Designing a minibinder against a bacterial CHRD domain-containing protein

The target is a CHRD domain-containing protein from bacteria, and the sequence used here may represent just one domain of it.

Target sequence: MNLRSIGMLARAALAAALCAAPAAHAATEVFSAKLAGDNEVPPINSAGTATFHMELGSTITFSITFSGLSTNLLVAHLHFAPPKVAGGVMIFLCGGGNQPVCPAATSGTITGTISAANVTGPTTQGIDPGDLTSALEAVRDGDAYANMHTTKFPGGEIRGQVVRGKREKDKDKD

Starting binder, 64 residues: SELHRKVMAIAAERFPDIPEEDLELDIFENPRTTEDEWNVMVQVIFIEDGEMQYHDMLLFISKN

Co-folded model of the target and the binder:
């Protein structure tokens, strides 16, 4: 009995790793497409053009600025296919799939968000309705194209492959 | 459903060389559908020469 002064040789076990996991500065993934009639399958002679933008962050946002369509826009989607190939409807942007009606216009800007509710397939290509994970994987793999459908060109008037853009961090490297 | 039968009839007429049982239909209702008229986008899907074919239609179909 009599434990004396054992505390003077307490090894400071330095917990060696303050893992400073960087605070999540979430890198926003950005994608774009330039839509034209000569990208359709088969090609369409159209004066219409559009620029599509999409951001994958805490929410998924998109915009389309379009002009010169032959007749009013009725439907816009992302489809699942590589360039030069027709594919199934995957993600609605307007005119169905729990998205608002498209502007009844030959020019304008559409903005919105994408959730699983806007993913409609294509089941024939292995993407079930509501499968946002698989749909986004198709986008990331370069296997999605934006398409705008009009009464004159129901198969699509203007089309563009969705391609990855530079992340905002990379843009700041000047 | 009534919509599916009407759409199938139109698709079969447009692709007469494809047996009806080989036509797959994806039917997407536009928010402009009314109580009297379907406003639909349809993708007609079939295999031709070993390749998957996707053909889009915009249809306005009476409900009456």
């Amino acid at each position: 009995m009599n434990l004396r002064s054992i505390g003077m040789l307490a090894r400071a076990a330095l917990a060696a790793a303050l893992c400073a996991a960087p605070a999540a500065h979430a890198a926003t993934e950005v994608f774009s497409a330039k839509l034209a009639g000569d990208n359709e399958v088969p090609p369409i002679n159209s004066a219409g053009t559009a620029t599509f933008h999409m951001e994958l962050g805490s929410t998924i946002t998109f915009s389309i600025t379009f002009s010169g369509l032959s007749t009013n826009l009725l439907v816009a989607h992302l489809h699942f296919a590589p360039p030069k190939v027709a594919g199934g409807v995957m993600i609605f942007l307007c005119g169905g799939g729990n998205q608002p009606v498209c502007p009844a216009a030959t020019s304008g800007t559409i903005t919105g968000t994408i959730s699983a509710a806007n993913v409609t397939g294509p089941t024939t290509q292995g993407i079930d309705p509501g499968d946002l994970t698989s749909a986004l994987e198709a986008v990331r793999d370069g296997d999605a194209y934006a398409n705008m459908h009009t009464t004159k060109f129901p198969g699509g008037e203007i089309r563009g492959q969705v391609v990855r853009g530079k992340r905002e961090k990379d843009k700041d490297k000047d | 459903s009534e919509l599916h039968r009407k759409v199938m009839a139109i698709a079969a007429e447009r692709f007469p060389d494809i047996p009806e049982e080989d036509l797959e239909l994806d039917i997407f209702e536009n928010p402009r559908t009314t109580e009297d008229e379907w406003n639909v986008m349809v993708q007609v899907i079939f295999i031709e020469d070993g390749e998957m074919q996707y053909h889009d239609m915009l249809l306005f179909i009476s409900k009456n």

The binding site combines strands and loops. The target's strands supply the hydrophobic L74, V75 and F92, along with the histidines H77, H79 and H149. Its loops supply the stretches A86 to V89, G95 to A104, T120 to Q125 and T150 to G155. Several of these contain glycine, which leaves the backbone accessible to a partner.

The starting binder meets this surface with three strands and a loop. Its first strand carries F28, and the following loop carries N30, P31 and R32. The second strand presents M41, Q43 and I45, and the third presents Y54, D56 and L58. Each round makes one or more substitutions in the parent, meaning the best design so far, and is judged against that parent. However plausible they look, all the structures and binding effects described here are computed rather than measured.

1. The opening round makes two substitutions, N39V/M52E. In the parent, N39 on the second strand has no lasting contact with the target, while M52 on the third strand only grazes target T124. With N39V/M52E, predicted binding improves. V39 now brushes target L74, and E52 lightly meets target T124 and Q125. Valine favors strands and suits a leucine neighbor, while glutamate could suit the polar loop, but the two arrive together and neither can be given the credit. Both are carried forward.

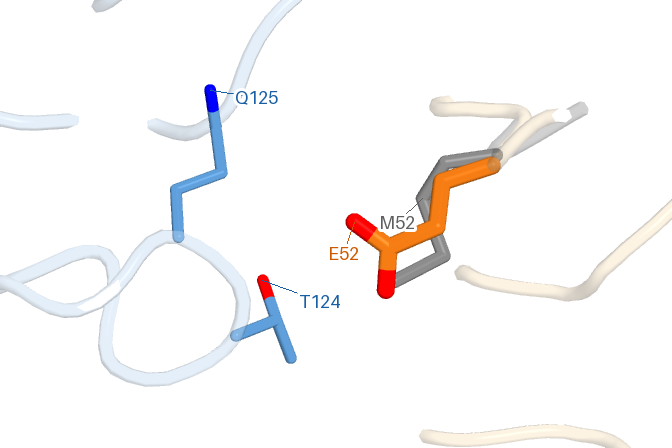
Close-up of M52E near target T124 and Q125, with the old side chain in gray, the new one in orange and the target's residues in blue. In every panel, a dashed line is a polar contact in that particular model; some don't hold up in repeat predictions, and the text doesn't count them.

2. F28M changes a first-strand residue whose ring rests against target V89, F92 and T120. Upon this substitution, the complex is predicted to form far less readily. M28 still reaches V89 and F92 but loses T120. Methionine is hydrophobic too, so the likely shortfall is shape: a thin, flexible chain covers this patch less well than a broad, rigid ring. The parent keeps F28.

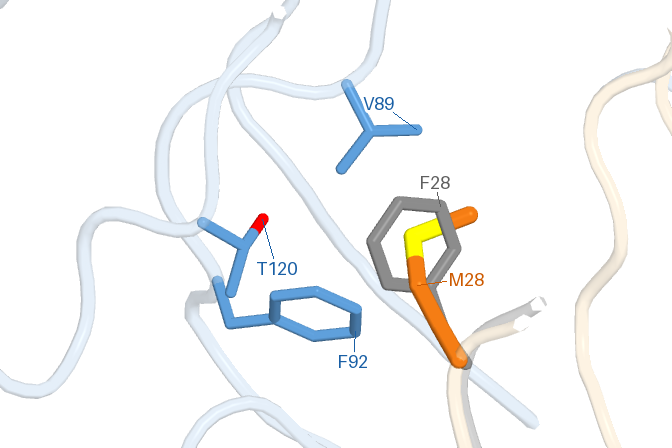
Close-up of F28M with target V89, F92 and T120.

3. F28Y/R32Q alters the same ring together with the binder's loop, where R32 lies against target V101 and hydrogen-bonds to the backbone of target C102. Grafting the pair onto the parent greatly loosens its modelled grip on the target. Y28 retains the contacts with V89, F92 and T120, and Q32 stays against V101 but makes no bond to C102. The cost could come from that missing bond, from placing a hydroxyl in a largely nonpolar patch, or from both. Neither substitution is kept.

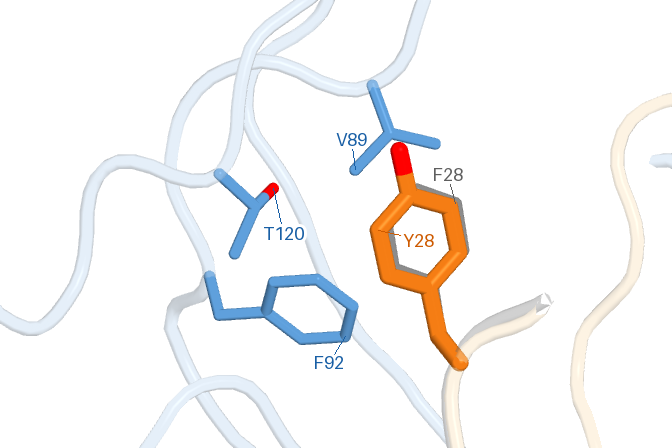
Close-up of F28Y with target V89, F92 and T120.

4. F60I replaces a third-strand phenylalanine that has only a glancing contact with target L74. If it is introduced, the predicted verdict for binding is impairment. I60 makes no persistent contact, and elsewhere binder M41 loses its contact with target H77. The ring may help seat the binder's sheet more than its light touch suggests, and the shorter, branched isoleucine may be unable to do the same. F60 stays.

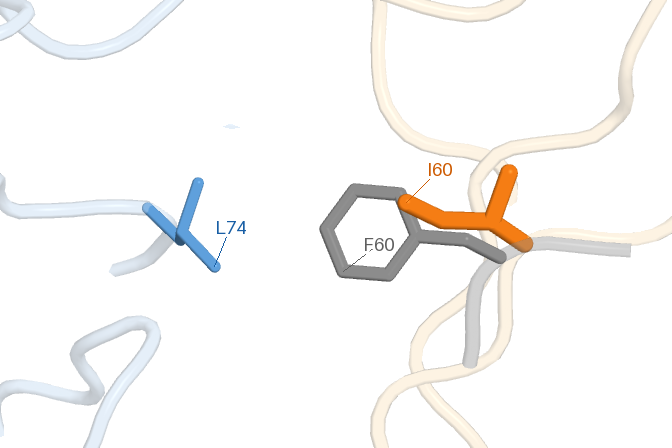
Close-up of F60I beside target L74.

5. F60L puts leucine in place of that same ring at the edge of target L74. Basically, this pushes predicted binding downward. Like isoleucine, L60 fails to stay in contact with the target. Since leucine branches farther from the backbone and still falls short, the common problem is probably the loss of phenylalanine's reach or flat surface. The parent is unchanged.

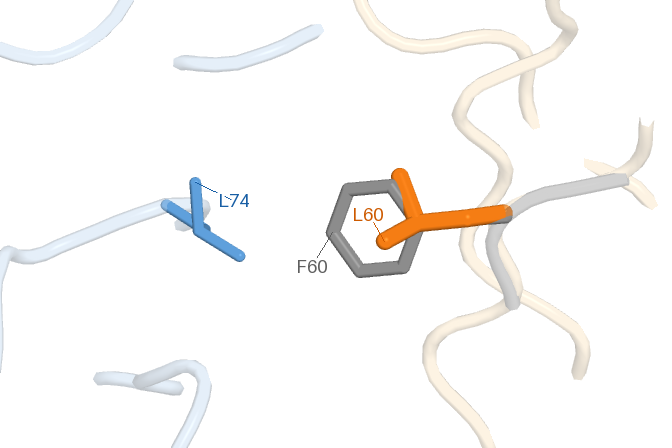
Close-up of F60L beside target L74.

6. P31H/Q43I alters two separate parts of the interface. In the binder's loop, P31 nestles against target G95 and V101. On the second strand, Q43 hydrogen-bonds to the backbone of target G87 and V89 while lying along G88 and V89. With P31H/Q43I, predicted binding weakens sharply. The binder can no longer be placed reliably, so there are no new contacts to interpret. Isoleucine cannot make glutamine's side-chain hydrogen bonds, and histidine lacks proline's power to stiffen a loop, so either could be responsible. Both are dropped.

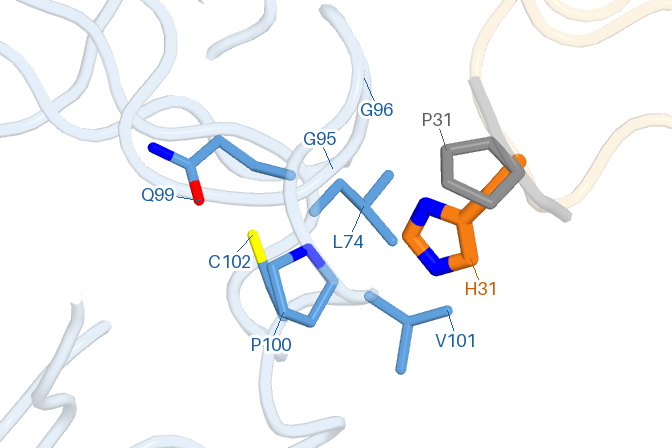
Close-up of P31H with target L74, G95, G96 and Q99 to C102.

7. E24I/N30S replaces E24, a first-strand residue that skims target T124, and N30, a loop residue that sits against target G95 and hydrogen-bonds to the backbone of both L74 and G95. Upon this double substitution, the complex is expected to form far less readily. No trustworthy arrangement of the two proteins emerges. Serine may be too short to bridge the backbone segments that asparagine links, although a cost from E24I cannot be excluded. The parent retains E24 and N30.

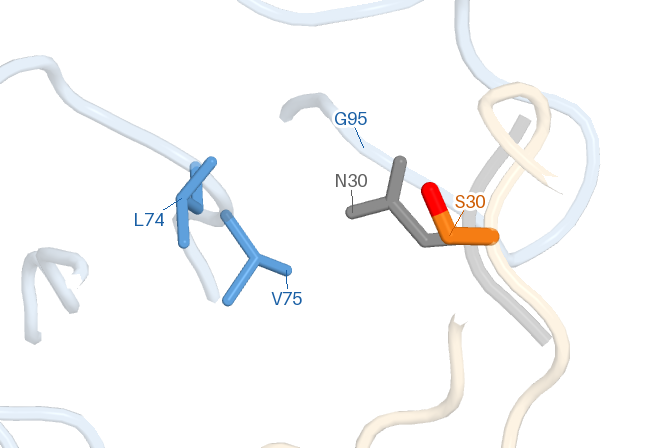
Close-up of N30S with target L74, V75 and G95.

8. D56G removes a third-strand side chain that fits against target H149 and G155. Grafting it onto the parent loosens the predicted grip by a large margin. G56 has only faint contact with target P154 and G155. The effect also spreads, as binder N30 no longer presses against target G95 and binder M41 loses target H77. Glycine probably leaves a gap and makes the strand more flexible, which could unsettle distant contacts. D56 is retained.

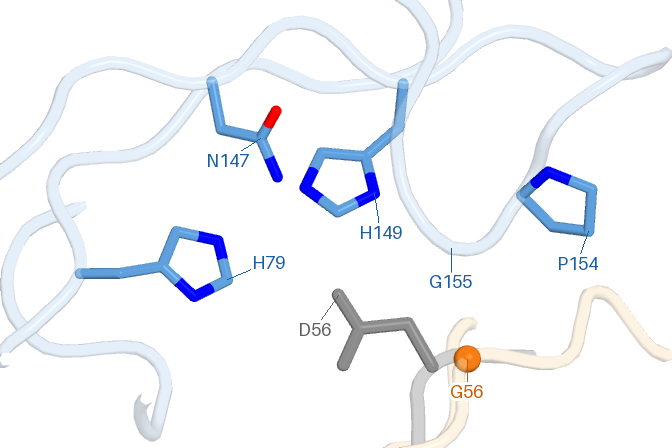
Close-up of D56G with target H79, N147, H149, P154 and G155.

9. N30D exchanges an amide for a carboxylate of nearly the same shape, at the loop position that bonds to the backbone of target L74 and G95. If it is introduced, the computed verdict is severe impairment. D30 loses those bonds and merely brushes target L74, V75 and G95. The hydrogen bonds from binder R32 to target C102 and from binder Y54 to target T124 also disappear. A likely explanation is that asparagine's side chain can donate hydrogen bonds to backbone carbonyls, whereas charged aspartate can only accept them. N30 stays.

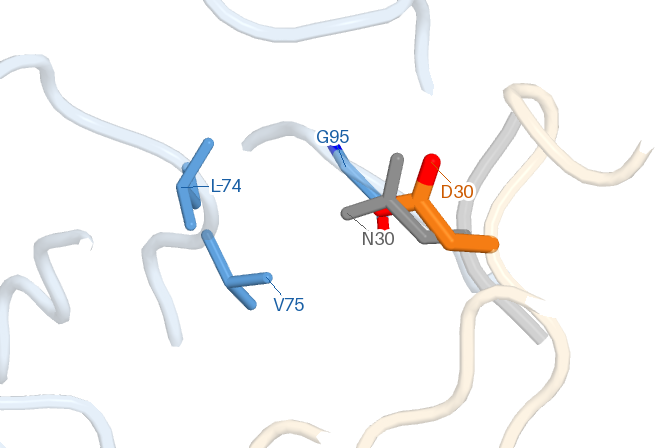
Close-up of N30D with target L74, V75 and G95.

10. E52L revisits the third-strand glutamate acquired in round 1, which sits at the fringe of target T124 and Q125. Basically, the substitution pushes predicted binding upward. L52 touches the same residues just as lightly, so the contacts do not explain the gain. Leucine may suit the strand better, or shed water more cheaply than a charged group as the target approaches. The design with V39 and L52 becomes the parent.

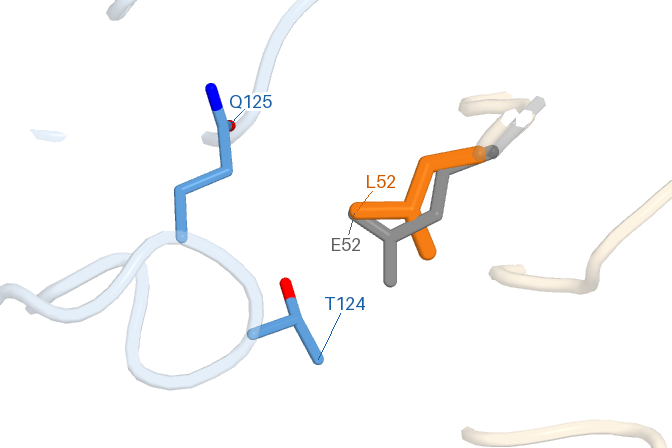
Close-up of E52L near target T124 and Q125.

11. E29S shortens a first-strand residue that has marginal contact with target G95 and G96. With E29S, predicted binding holds steady. S29 skims the same glycines, suggesting that neither the charge nor the length of glutamate matters much here, even though its neighbors F28 and N30 are so sensitive. With no clear gain, the parent keeps E29.

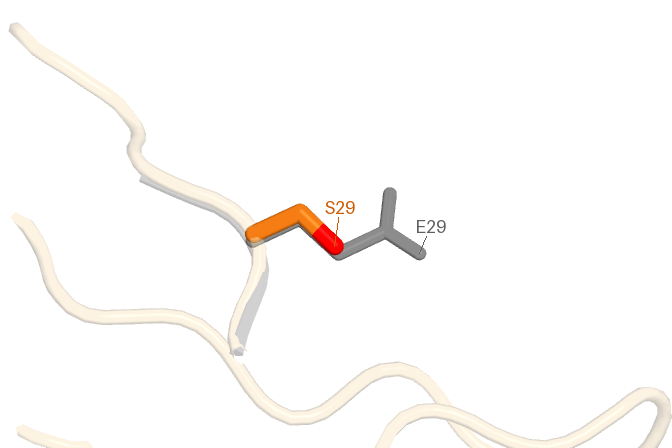
Close-up of E29S, with no target residue near enough to be drawn.

12. F28K puts a charged chain where the binder's ring covers target V89, F92 and T120. Upon this substitution, the modelled complex forms much less readily. K28 lies against F92 and T120 but loses V89. Like methionine, lysine covers only part of the patch, and it probably adds the cost of bringing a charge into nonpolar surroundings. F28 remains.

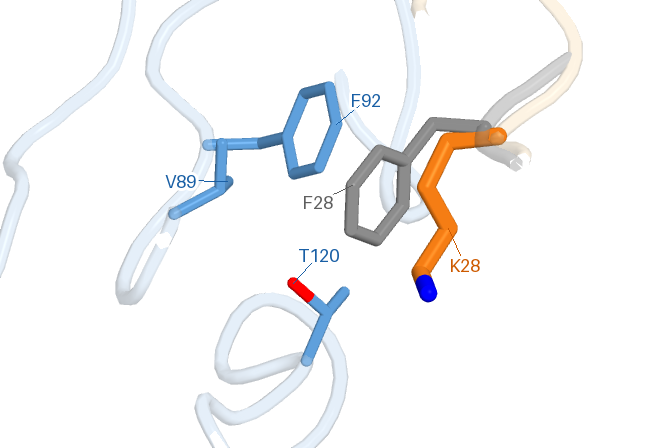
Close-up of F28K with target V89, F92 and T120.

13. R32F replaces the loop arginine that leans on target V101 and bonds to the backbone of C102. Grafting it onto the parent greatly loosens the expected grip. F32 keeps V101 and adds contact with target L74, but the hydrogen bond is gone. Extra hydrophobic contact apparently cannot make up for that polar link, a reading that also fits its loss with Q32 in round 3. The substitution is discarded.

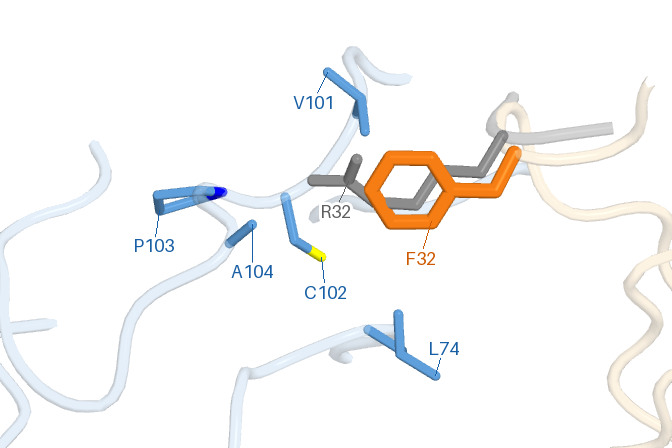
Close-up of R32F with target L74 and V101 to A104.

14. M41F enlarges a second-strand residue that, in the current parent, contacts target H77 and H149. If it is introduced, the predicted verdict for binding is improvement. F41 keeps both histidines and also reaches target V75 and V89, probably because a broad ring fills the space among them more completely. Contacts around target T124 rearrange as well: binder E24 gains a hydrogen bond to it and L52 settles against it, while I45 loses its contact and Y54 its bond to that threonine. F41 is carried forward.

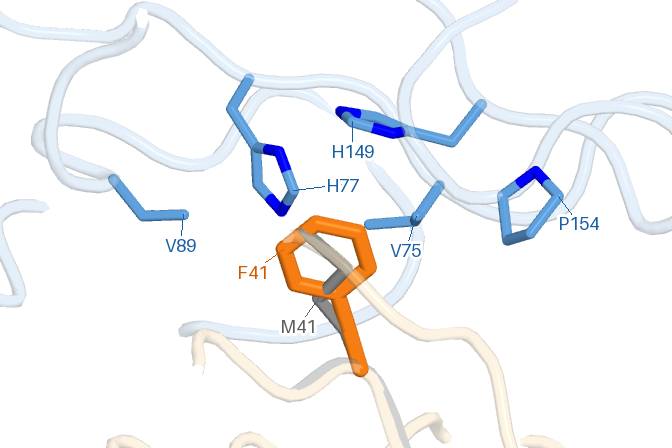
Close-up of M41F with target V75, H77, V89, H149 and P154.

15. F41Q puts a polar amide in place of the ring that now spans target V75, H77, V89 and H149. Basically, this pushes computed binding downward. Q41 holds V75 and H77 but gives up V89 and H149. At target T124, binder I45 and Y54 recover their earlier interactions and E24 loses its bond. Together with methionine, glutamine suggests that a slender, flexible chain fills this space less well than an aromatic ring. The parent keeps F41.

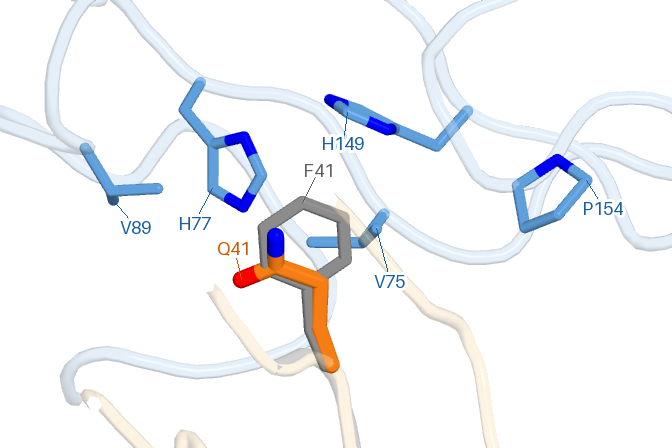
Close-up of F41Q with target V75, H77, V89, H149 and P154.

16. L58F enlarges a third-strand leucine tucked among target L74, H149, T150 and P154. With L58F, predicted binding stays about the same. F58 keeps L74 and trades the other partners for target V75. Meanwhile binder R32 loses its bond to target C102, and binder F60 no longer rests on L74. The larger ring may offset these losses, but the contacts alone do not show why the result is even. L58 is retained.

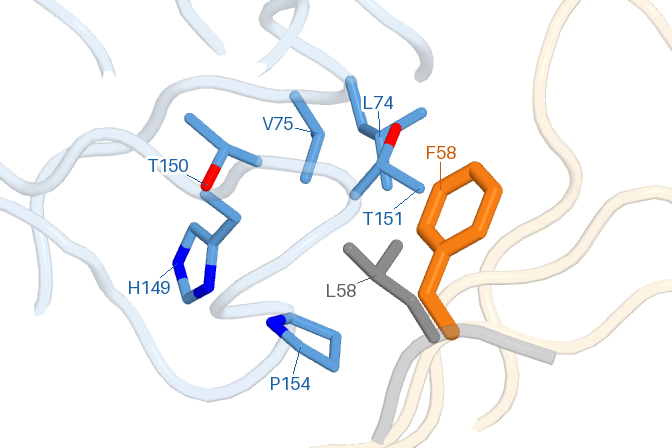
Close-up of L58F with target L74, V75, H149, T150, T151 and P154.

The best design overall is the one made in round 14, which differs from the start by N39V/M41F/M52L. It is predicted to bind far better than the starting design, and its interface is modelled with confidence.

Final sequence: SELHRKVMAIAAERFPDIPEEDLELDIFENPRTTEDEWVVFVQVIFIEDGELQYHDMLLFISKN

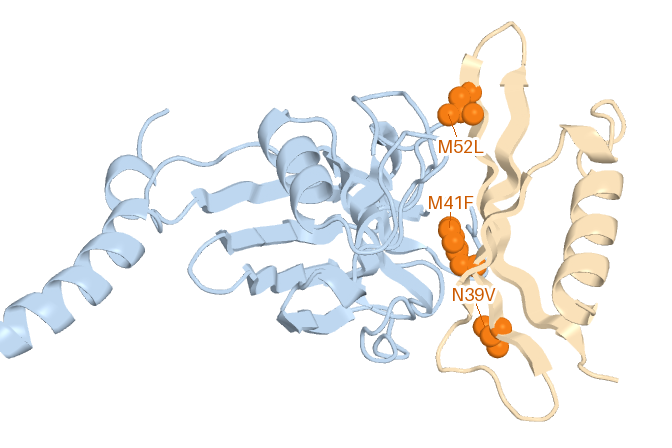
The whole final complex, with the target in pale blue, the binder in pale orange and the side chains from N39V/M41F/M52L as orange spheres.

Against this target, the predictions favor a binder that lays aromatic rings over the hydrophobic patches and offers hydrogen bonds to exposed backbone. Phenylalanine is preferred at binder position 28, over target V89, F92 and T120, and at position 41, among target V75, H77, V89 and H149. It is also preferred at position 60, which ends up against target L74 and T151. Position 58 accepts leucine or phenylalanine, and position 52 does better with leucine than glutamate. V39 belongs to a favorable pair but is never tested alone.

Among the polar residues, the predictions favor asparagine at binder position 30 for the backbone of target L74 and G95, arginine at 32 for the backbone of target C102, and aspartate over glycine at 56, beside target H149 and G155. Binder P31 sits against target G95, G96 and V101, while Q43 and Y54 engage the target's A86 to V89 loop, although no round isolates their contributions. Position 29 tolerates serine as well as glutamate. The changes to avoid are trading the favored rings for aliphatic or polar chains, removing hydrogen-bond donors from the binder's loop, and cutting position 56 back to glycine.